Scientist: The target is a PqqD family protein from Candidatus Altarchaeota, or possibly one domain of it: MICPKAKGINKKSTGFKPVLVNDNEKAFIVDPKVFIVWSLCNGKNTIDDIRHKLEHKLGLGKKERIDVNILDVLSSLERIGLIEDQKLPAAT

The starting nanobody, numbered sequentially along its chain, is: QVQLQESGGGLVQPGGSLRLSCAASGTIFALNTMGWYRQAPGKERELVASIDFLNSTKYAESVEGRFTISRDNVKNTLYLQMNSLKPEDTAMYYCRDETQGSWGQGTQVTVSS

The predicted pose of the binder on its target:
Amino acid sequence: MICPKAKGINKKSTGFKPVLVNDNEKAFIVDPKVFIVWSLCNGKNTIDDIRHKLEHKLGLGKKERIDVNILDVLSSLERIGLIEDQKLPAAT
Amino acid sequence: QVQLQESGGGLVQPGGSLRLSCAASGTIFALNTMGWYRQAPGKERELVASIDFLNSTKYAESVEGRFTISRDNVKNTLYLQMNSLKPEDTAMYYCRDETQGSWGQGTQVTVSS
Repeated sequence: MICPKAKGINKKSTGFKPVLVNDNEKAFIVDPKVFIVWSLCNGKNTIDDIRHKLEHKLGLGKKERIDVNILDVLSSLERIGLIEDQKLPAAT
Repeated sequence: QVQLQESGGGLVQPGGSLRLSCAASGTIFALNTMGWYRQAPGKERELVASIDFLNSTKYAESVEGRFTISRDNVKNTLYLQMNSLKPEDTAMYYCRDETQGSWGQGTQVTVSS
């Protein structure tokens, strides 16, 4: 996974937790920090870019082990159709 | 629907150790904030430890240094390693999916000589 790109939509919610809907119209309640990760998946940010931007938004120091956790989060989002891997191809 | 099943409780002597497990299904475990709570007889249910999807942890002051929360996103299992157990740790321990707002049924931990 190189430059993940968000799929689906953010459903406007009346609750305190974000709801993301994939392209198969399945809805998922997600942690607000997971929503931040999803919105950073623009097809151009690498995993390192996403990690640094997330750390900045959350005010995290250097001591957290979020590289491993970011991959788990991204893999789970891909499994449920909320991101796709944006490969760096030479092709059209 | 989220299902949470705790296990690993039991009777243990003071100073002993136990490892609690919480198997999760019907949820996207790796995306969720998870927690362990406990309730002693006649007391309010209290947060013991929580872990978010980034593995950031929080502990109740009474257990810090003795308990360790962890998660295994491959097995969809939450753990609580409890060391240096004291009689005041005696309680029903509950797993909670904080993101989905769901509770397990609980597992009893009894610390007695």

Colleague: Every structure and binding outcome here is a computed prediction, and nothing is measured.

Scientist: The first trial is T99E, in the binder's CDR3. What happens?

Colleague: Predicted affinity decreases. The threonine rests against target I29 and V30, and its backbone hydrogen-bonds to target K17. Glutamate forms a salt bridge with K17 instead, but gives up that backbone bond and the I29 contact. It also brings its negative charge close to target D31, which may cancel the benefit of the new pair. The starting design remains the parent, the best so far, on which each trial builds.

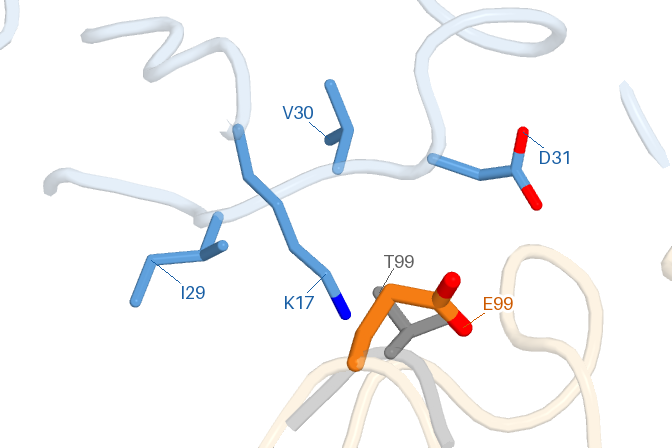
T99E beside target K17, I29, V30 and D31, with the old side chain in gray, the new one in orange and target residues in blue. Dashes in these pictures mark polar contacts in a single prediction; the text follows the consensus of the predictions, so the two can differ.

Scientist: What about L31W, in CDR1?

Colleague: The nanobody is far less likely to bind, by the model. The leucine sits against target V34, V73, S76 and L77, a mostly hydrophobic patch on the helices. With tryptophan there is no reliable pose, so I can't describe new contacts. A large, rigid ring may simply not fit the space.

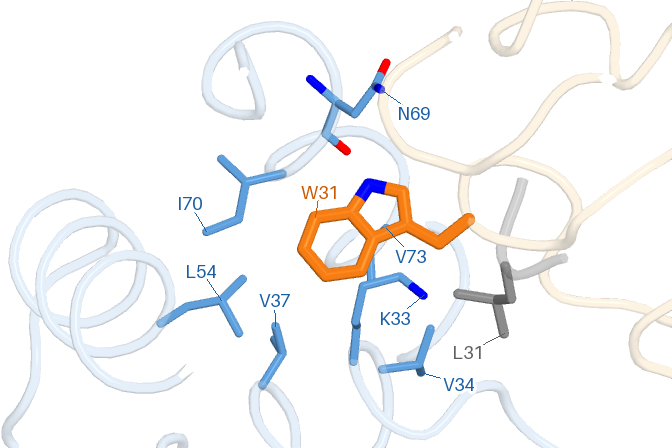
L31W with target K33, V34, V37, L54, N69, I70 and V73.

Scientist: And F29L together with L31Y, both in CDR1?

Colleague: Predicted affinity is much lower, and again the model cannot place the binder with confidence. Binder F29 has no consistent contact with the target, though it could support the loop. The edits can't be separated, but tyrosine, like tryptophan, puts an aromatic ring where leucine meets the hydrophobic patch. The parent stands.

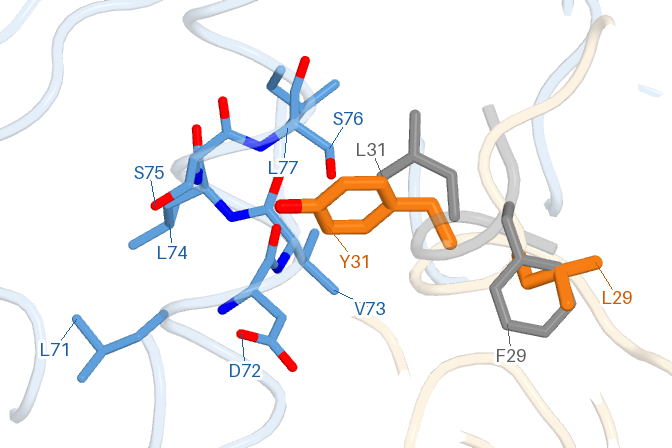
L31Y and F29L laid onto the parent's pose, near target D72, V73, S76 and L77.

Scientist: How does T99M do in CDR3?

Colleague: It lowers predicted affinity. Methionine lies against target V30 and D31, and binder L54 picks up a contact with target K33. As with glutamate, though, the backbone bond to K17 and the contact with I29 disappear. Since a charged and an uncharged replacement share those losses, I infer that the short, branched threonine holds this stretch in place better than a long side chain does. It stays.

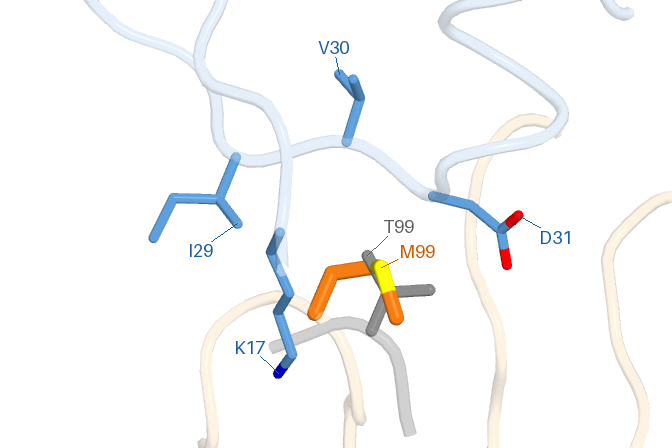
T99M next to target K17, I29, V30 and D31.

Scientist: What does A30L do in CDR1?

Colleague: Predicted affinity increases. Alanine only grazes target D72, V73 and S76, whereas leucine reaches far enough to rest on D72. The neighboring binder L31 loses its contact with target L77, but covering more of the helix surface seems to outweigh that. A30L goes into the parent.

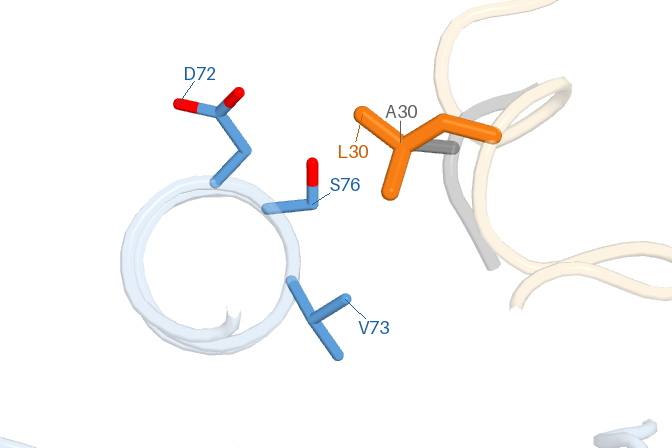
A30L alongside target D72, V73 and S76.

Scientist: Suppose D52E and F53Y go into CDR2 together.

Colleague: By the model, that design is much less likely to bind. In the parent, binder D52 makes a salt bridge with target K33, and binder F53 nestles among target D31, K33, V34 and V73. The variant has no trustworthy pose. Both edits look conservative, but one lengthens a charged side chain and the other adds a hydroxyl near hydrophobic residues. This trial can't tell which matters, and neither is kept.

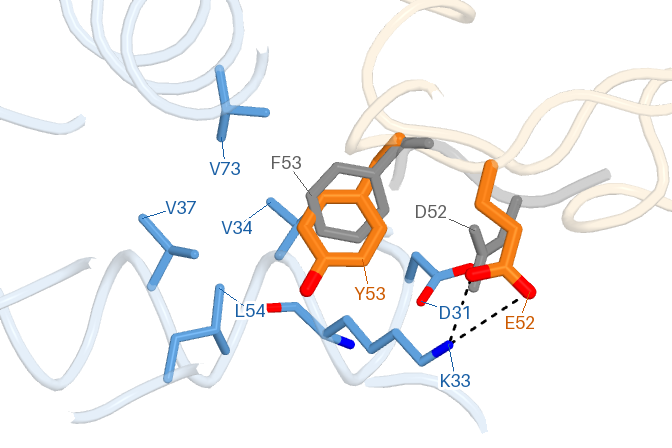
D52E and F53Y with target D31, K33, V34, V37, L54 and V73.

Scientist: What about L31I in CDR1 with F53V in CDR2?

Colleague: Predicted affinity is lower. Isoleucine keeps target V73 but loses the leucine's contacts with V34 and S76. Valine keeps target D31, K33 and V34 but no longer reaches V73 as phenylalanine does. Both replacements are hydrophobic, yet each covers less of the target, so shape and reach probably count too. I can't divide the loss between them, and the parent is unchanged.

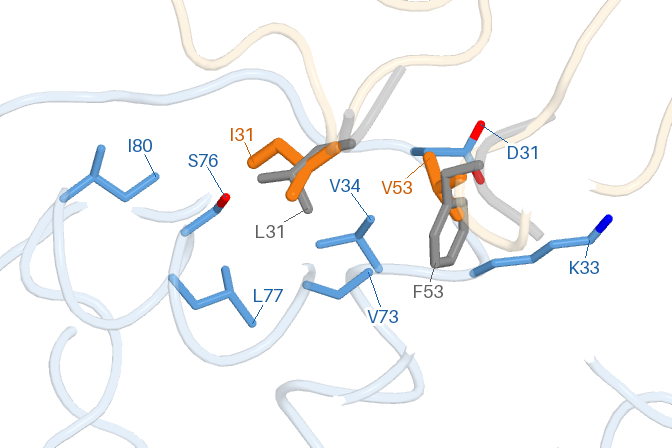
L31I and F53V among target D31, K33, V34, V73, S76, L77 and I80.

Scientist: And L31K in CDR1?

Colleague: There is a large decrease in predicted affinity. The leucine's contacts with target V34, V73 and S76 give way to a pose too uncertain to read. Burying a charge against those valines would be costly. Taken with the other replacements, this suggests the site wants an uncharged side chain of leucine's size and shape, so the leucine remains.

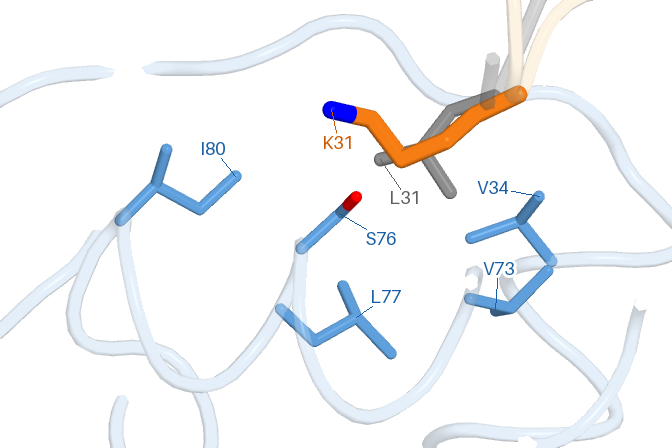
L31K near target V34, V73, S76, L77 and I80.

Scientist: The next trial is L30I, also in CDR1.

Colleague: That one is more likely to bind, by the model. Leucine touches target D72, while isoleucine touches both D72 and V73. Around it, binder L31 trades target V73 for L77, and binder F53 gains target V37. Isoleucine branches closer to the backbone, which may put its bulk where this helix can meet it. The parent now carries I30.

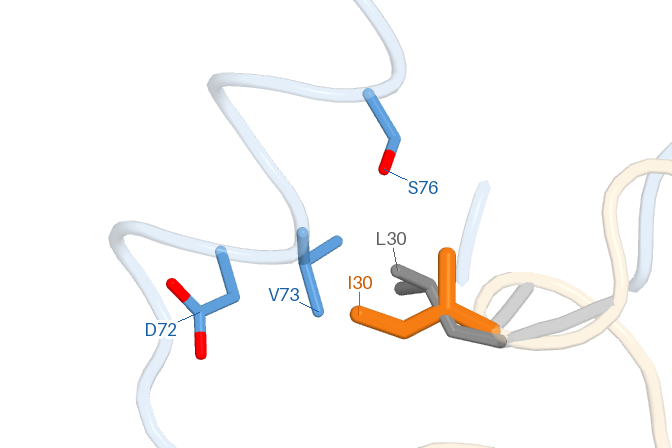
L30I against target D72, V73 and S76.

Scientist: What comes of N55P, in CDR2?

Colleague: Predicted affinity is higher. In the parent, the asparagine hydrogen-bonds to the backbone of target D67. Proline loses that bond, but its own backbone accepts one from target K63. Binder F53 gains a backbone hydrogen bond to target N69 while letting go of target D31. Binder L54 adds target L60, and binder L31 regains target V73. Proline restricts the backbone, so it may hold the loop in a shape that suits its neighbors. It is carried forward.

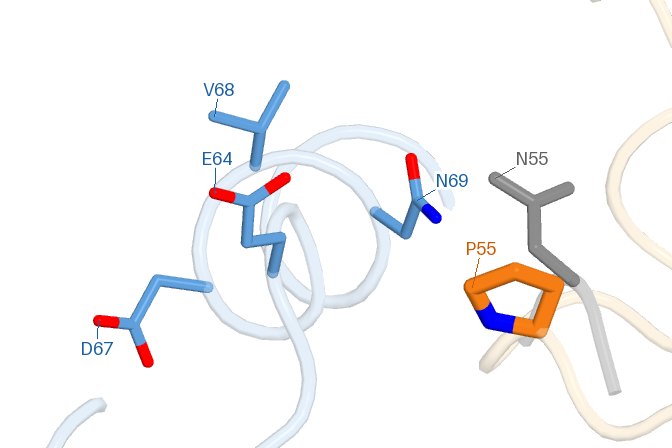
N55P near target E64, D67, V68 and N69.

Scientist: How about T33E in CDR1 along with L54P in CDR2?

Colleague: Predicted affinity decreases sharply, and the binder shifts on the target. Binder T33 hydrogen-bonds to target D31, but glutamate hardly reaches that residue and shares its charge. Binder L54 touches target K33, L54, L60 and I66, with a backbone bond to N69, and proline retains only L60.

In the shifted pose, binder I30, L31 and F53 pick up target V68, K33 and I66, respectively. However, L31 leaves target S76 and L77, and F53 leaves target V34. Either edit could be responsible, and both are dropped.

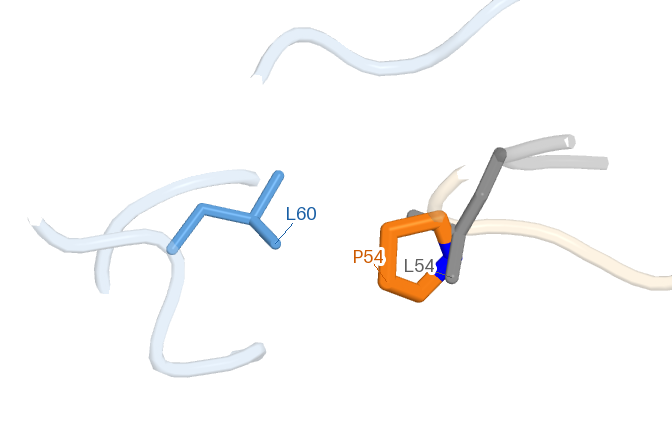
L54P near target L60, with the parent laid onto the new pose.

Scientist: And L54W alone, in the binder's CDR2?

Colleague: The model makes it far less likely to bind. Tryptophan keeps the leucine's contacts with target K33, L54 and I66 and adds V37 and L58, but loses L60 and the backbone bond to N69. The contacts alone don't explain so large a drop. Perhaps the ring is too bulky to sit comfortably, even among hydrophobic neighbors. The parent keeps its leucine.

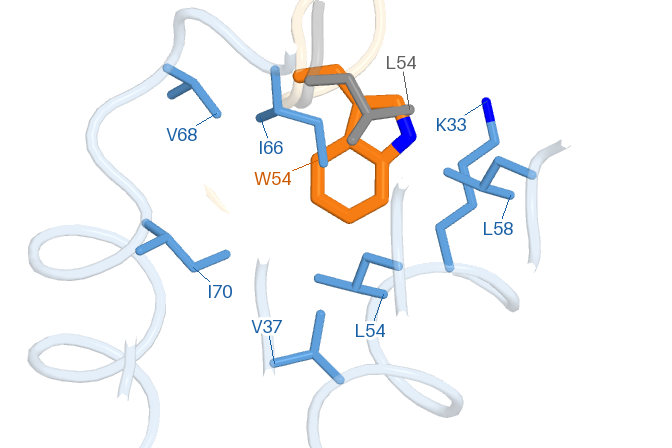
L54W among target K33, V37, L54, L58, I66, V68 and I70.

Scientist: Over in CDR3, what does Q100D do?

Colleague: Predicted affinity ends up far lower. Glutamine hydrogen-bonds to the backbone of target I29, in a strand, and aspartate makes no lasting contact. It is shorter and lacks the amide's hydrogen-bond donor, so it probably cannot make the same link. Q100 stays.

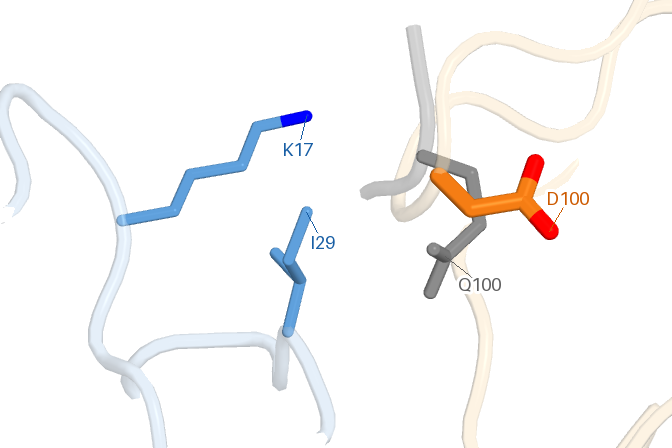
Q100D beside target K17 and I29.

Scientist: What about D52E by itself, in CDR2?

Colleague: Predicted affinity decreases a great deal. Glutamate preserves the aspartate's salt bridge with target K33, but binder F53 loses target V37, and binder L54 loses its backbone bond to target N69. The extra carbon may force the loop to adjust to keep the charges paired, so matching the charge does not seem to be enough. The edit is discarded.

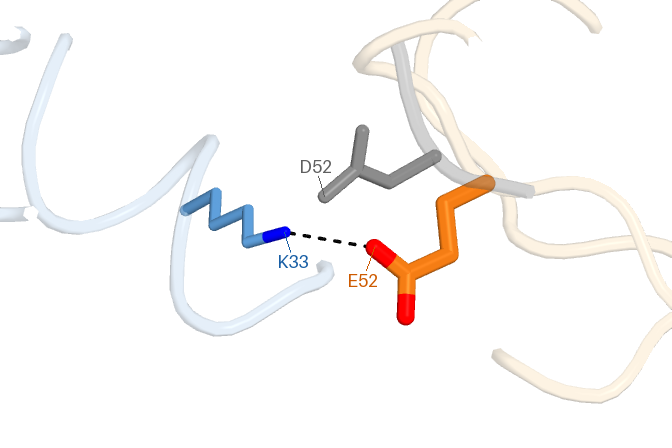
D52E with target K33.

Scientist: And D52F at the same position?

Colleague: This design is much less likely to bind, by the model. The salt bridge with target K33 is gone, and phenylalanine finds no stable contact in its place. Binder L54 also loses target L60 and its backbone bond to N69. Both replacements are larger than aspartate and both disturb the neighbors, which suggests a need for a short acidic side chain. The parent keeps D52.

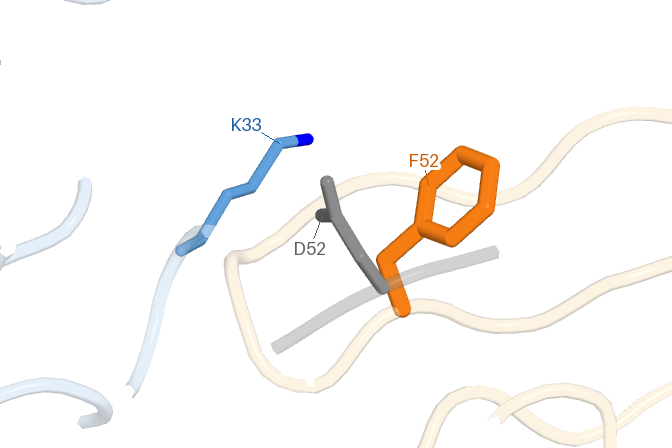
D52F with target K33.

Scientist: What happens with M34V in CDR1 and L54I in CDR2?

Colleague: Together they increase predicted affinity. Neither methionine nor valine at binder position 34 has a consistent target contact, so any effect there is presumably indirect. At binder position 54, isoleucine keeps target K33, L60 and I66 and adds K63, while losing target L54 and the backbone bond to N69. That bond is evidently not essential.

Elsewhere, binder I30 gains target N69, and binder N73, in the framework, hydrogen-bonds to target D72. Binder I28 loses target I80, and binder T99 loses a contact with target D31. A medium-sized aliphatic residue plausibly suits position 54, but neither edit can take the credit alone. Both are kept.

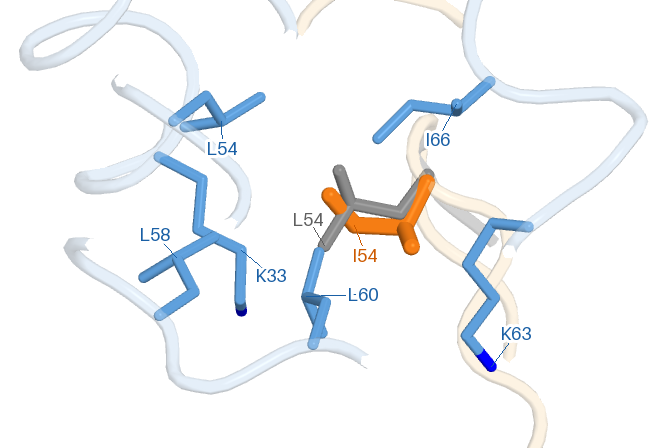
L54I among target K33, L54, L58, L60, K63 and I66.

Scientist: Which design is best overall?

Colleague: That one, which differs from the start by A30I, M34V, L54I and N55P. Its predicted affinity is far higher than the starting design's, and its interface is modelled with confidence. Its sequence is: QVQLQESGGGLVQPGGSLRLSCAASGTIFILNTVGWYRQAPGKERELVASIDFIPSTKYAESVEGRFTISRDNVKNTLYLQMNSLKPEDTAMYYCRDETQGSWGQGTQVTVSS

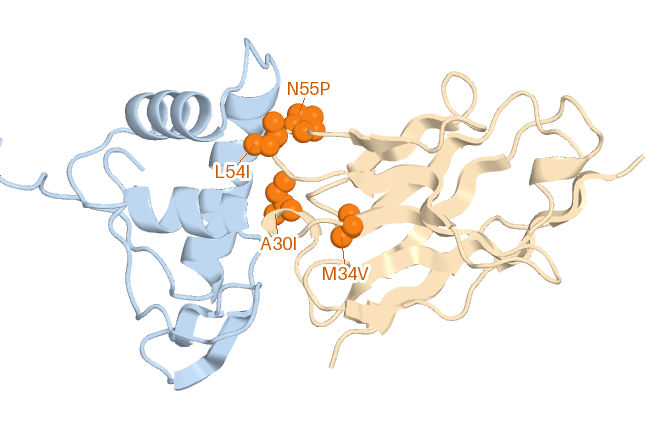
The whole final complex, with the target in pale blue, the binder in pale orange and the side chains that differ from the start as orange spheres.

Scientist: So what does this target want from a binder?

Colleague: The predictions favor closely fitted hydrophobic side chains against its helices. Binder L31 covers target V34, V73, S76 and L77, and binder F53 covers target K33, V34, V37, L54 and V73. Beside them, binder I30 lies along target N69, D72 and V73, and binder I54 meets target K33, L60, K63 and I66. Proline is favored at binder position 55, perhaps for the shape it gives CDR2.

Around that core, they favor polar groups with the right reach. Binder D52 pairs with target K33, and binder T33 hydrogen-bonds to target D31. In CDR3, the backbones of E98 and T99 bond to target K17, and Q100 bonds to the backbone of target I29.

On the binder, the predictions argue against aromatic rings or a charge at 31, tryptophan at 54, long side chains at 99 and aspartate at 100. They also disfavor replacing D52 with something larger, even when it carries the same charge.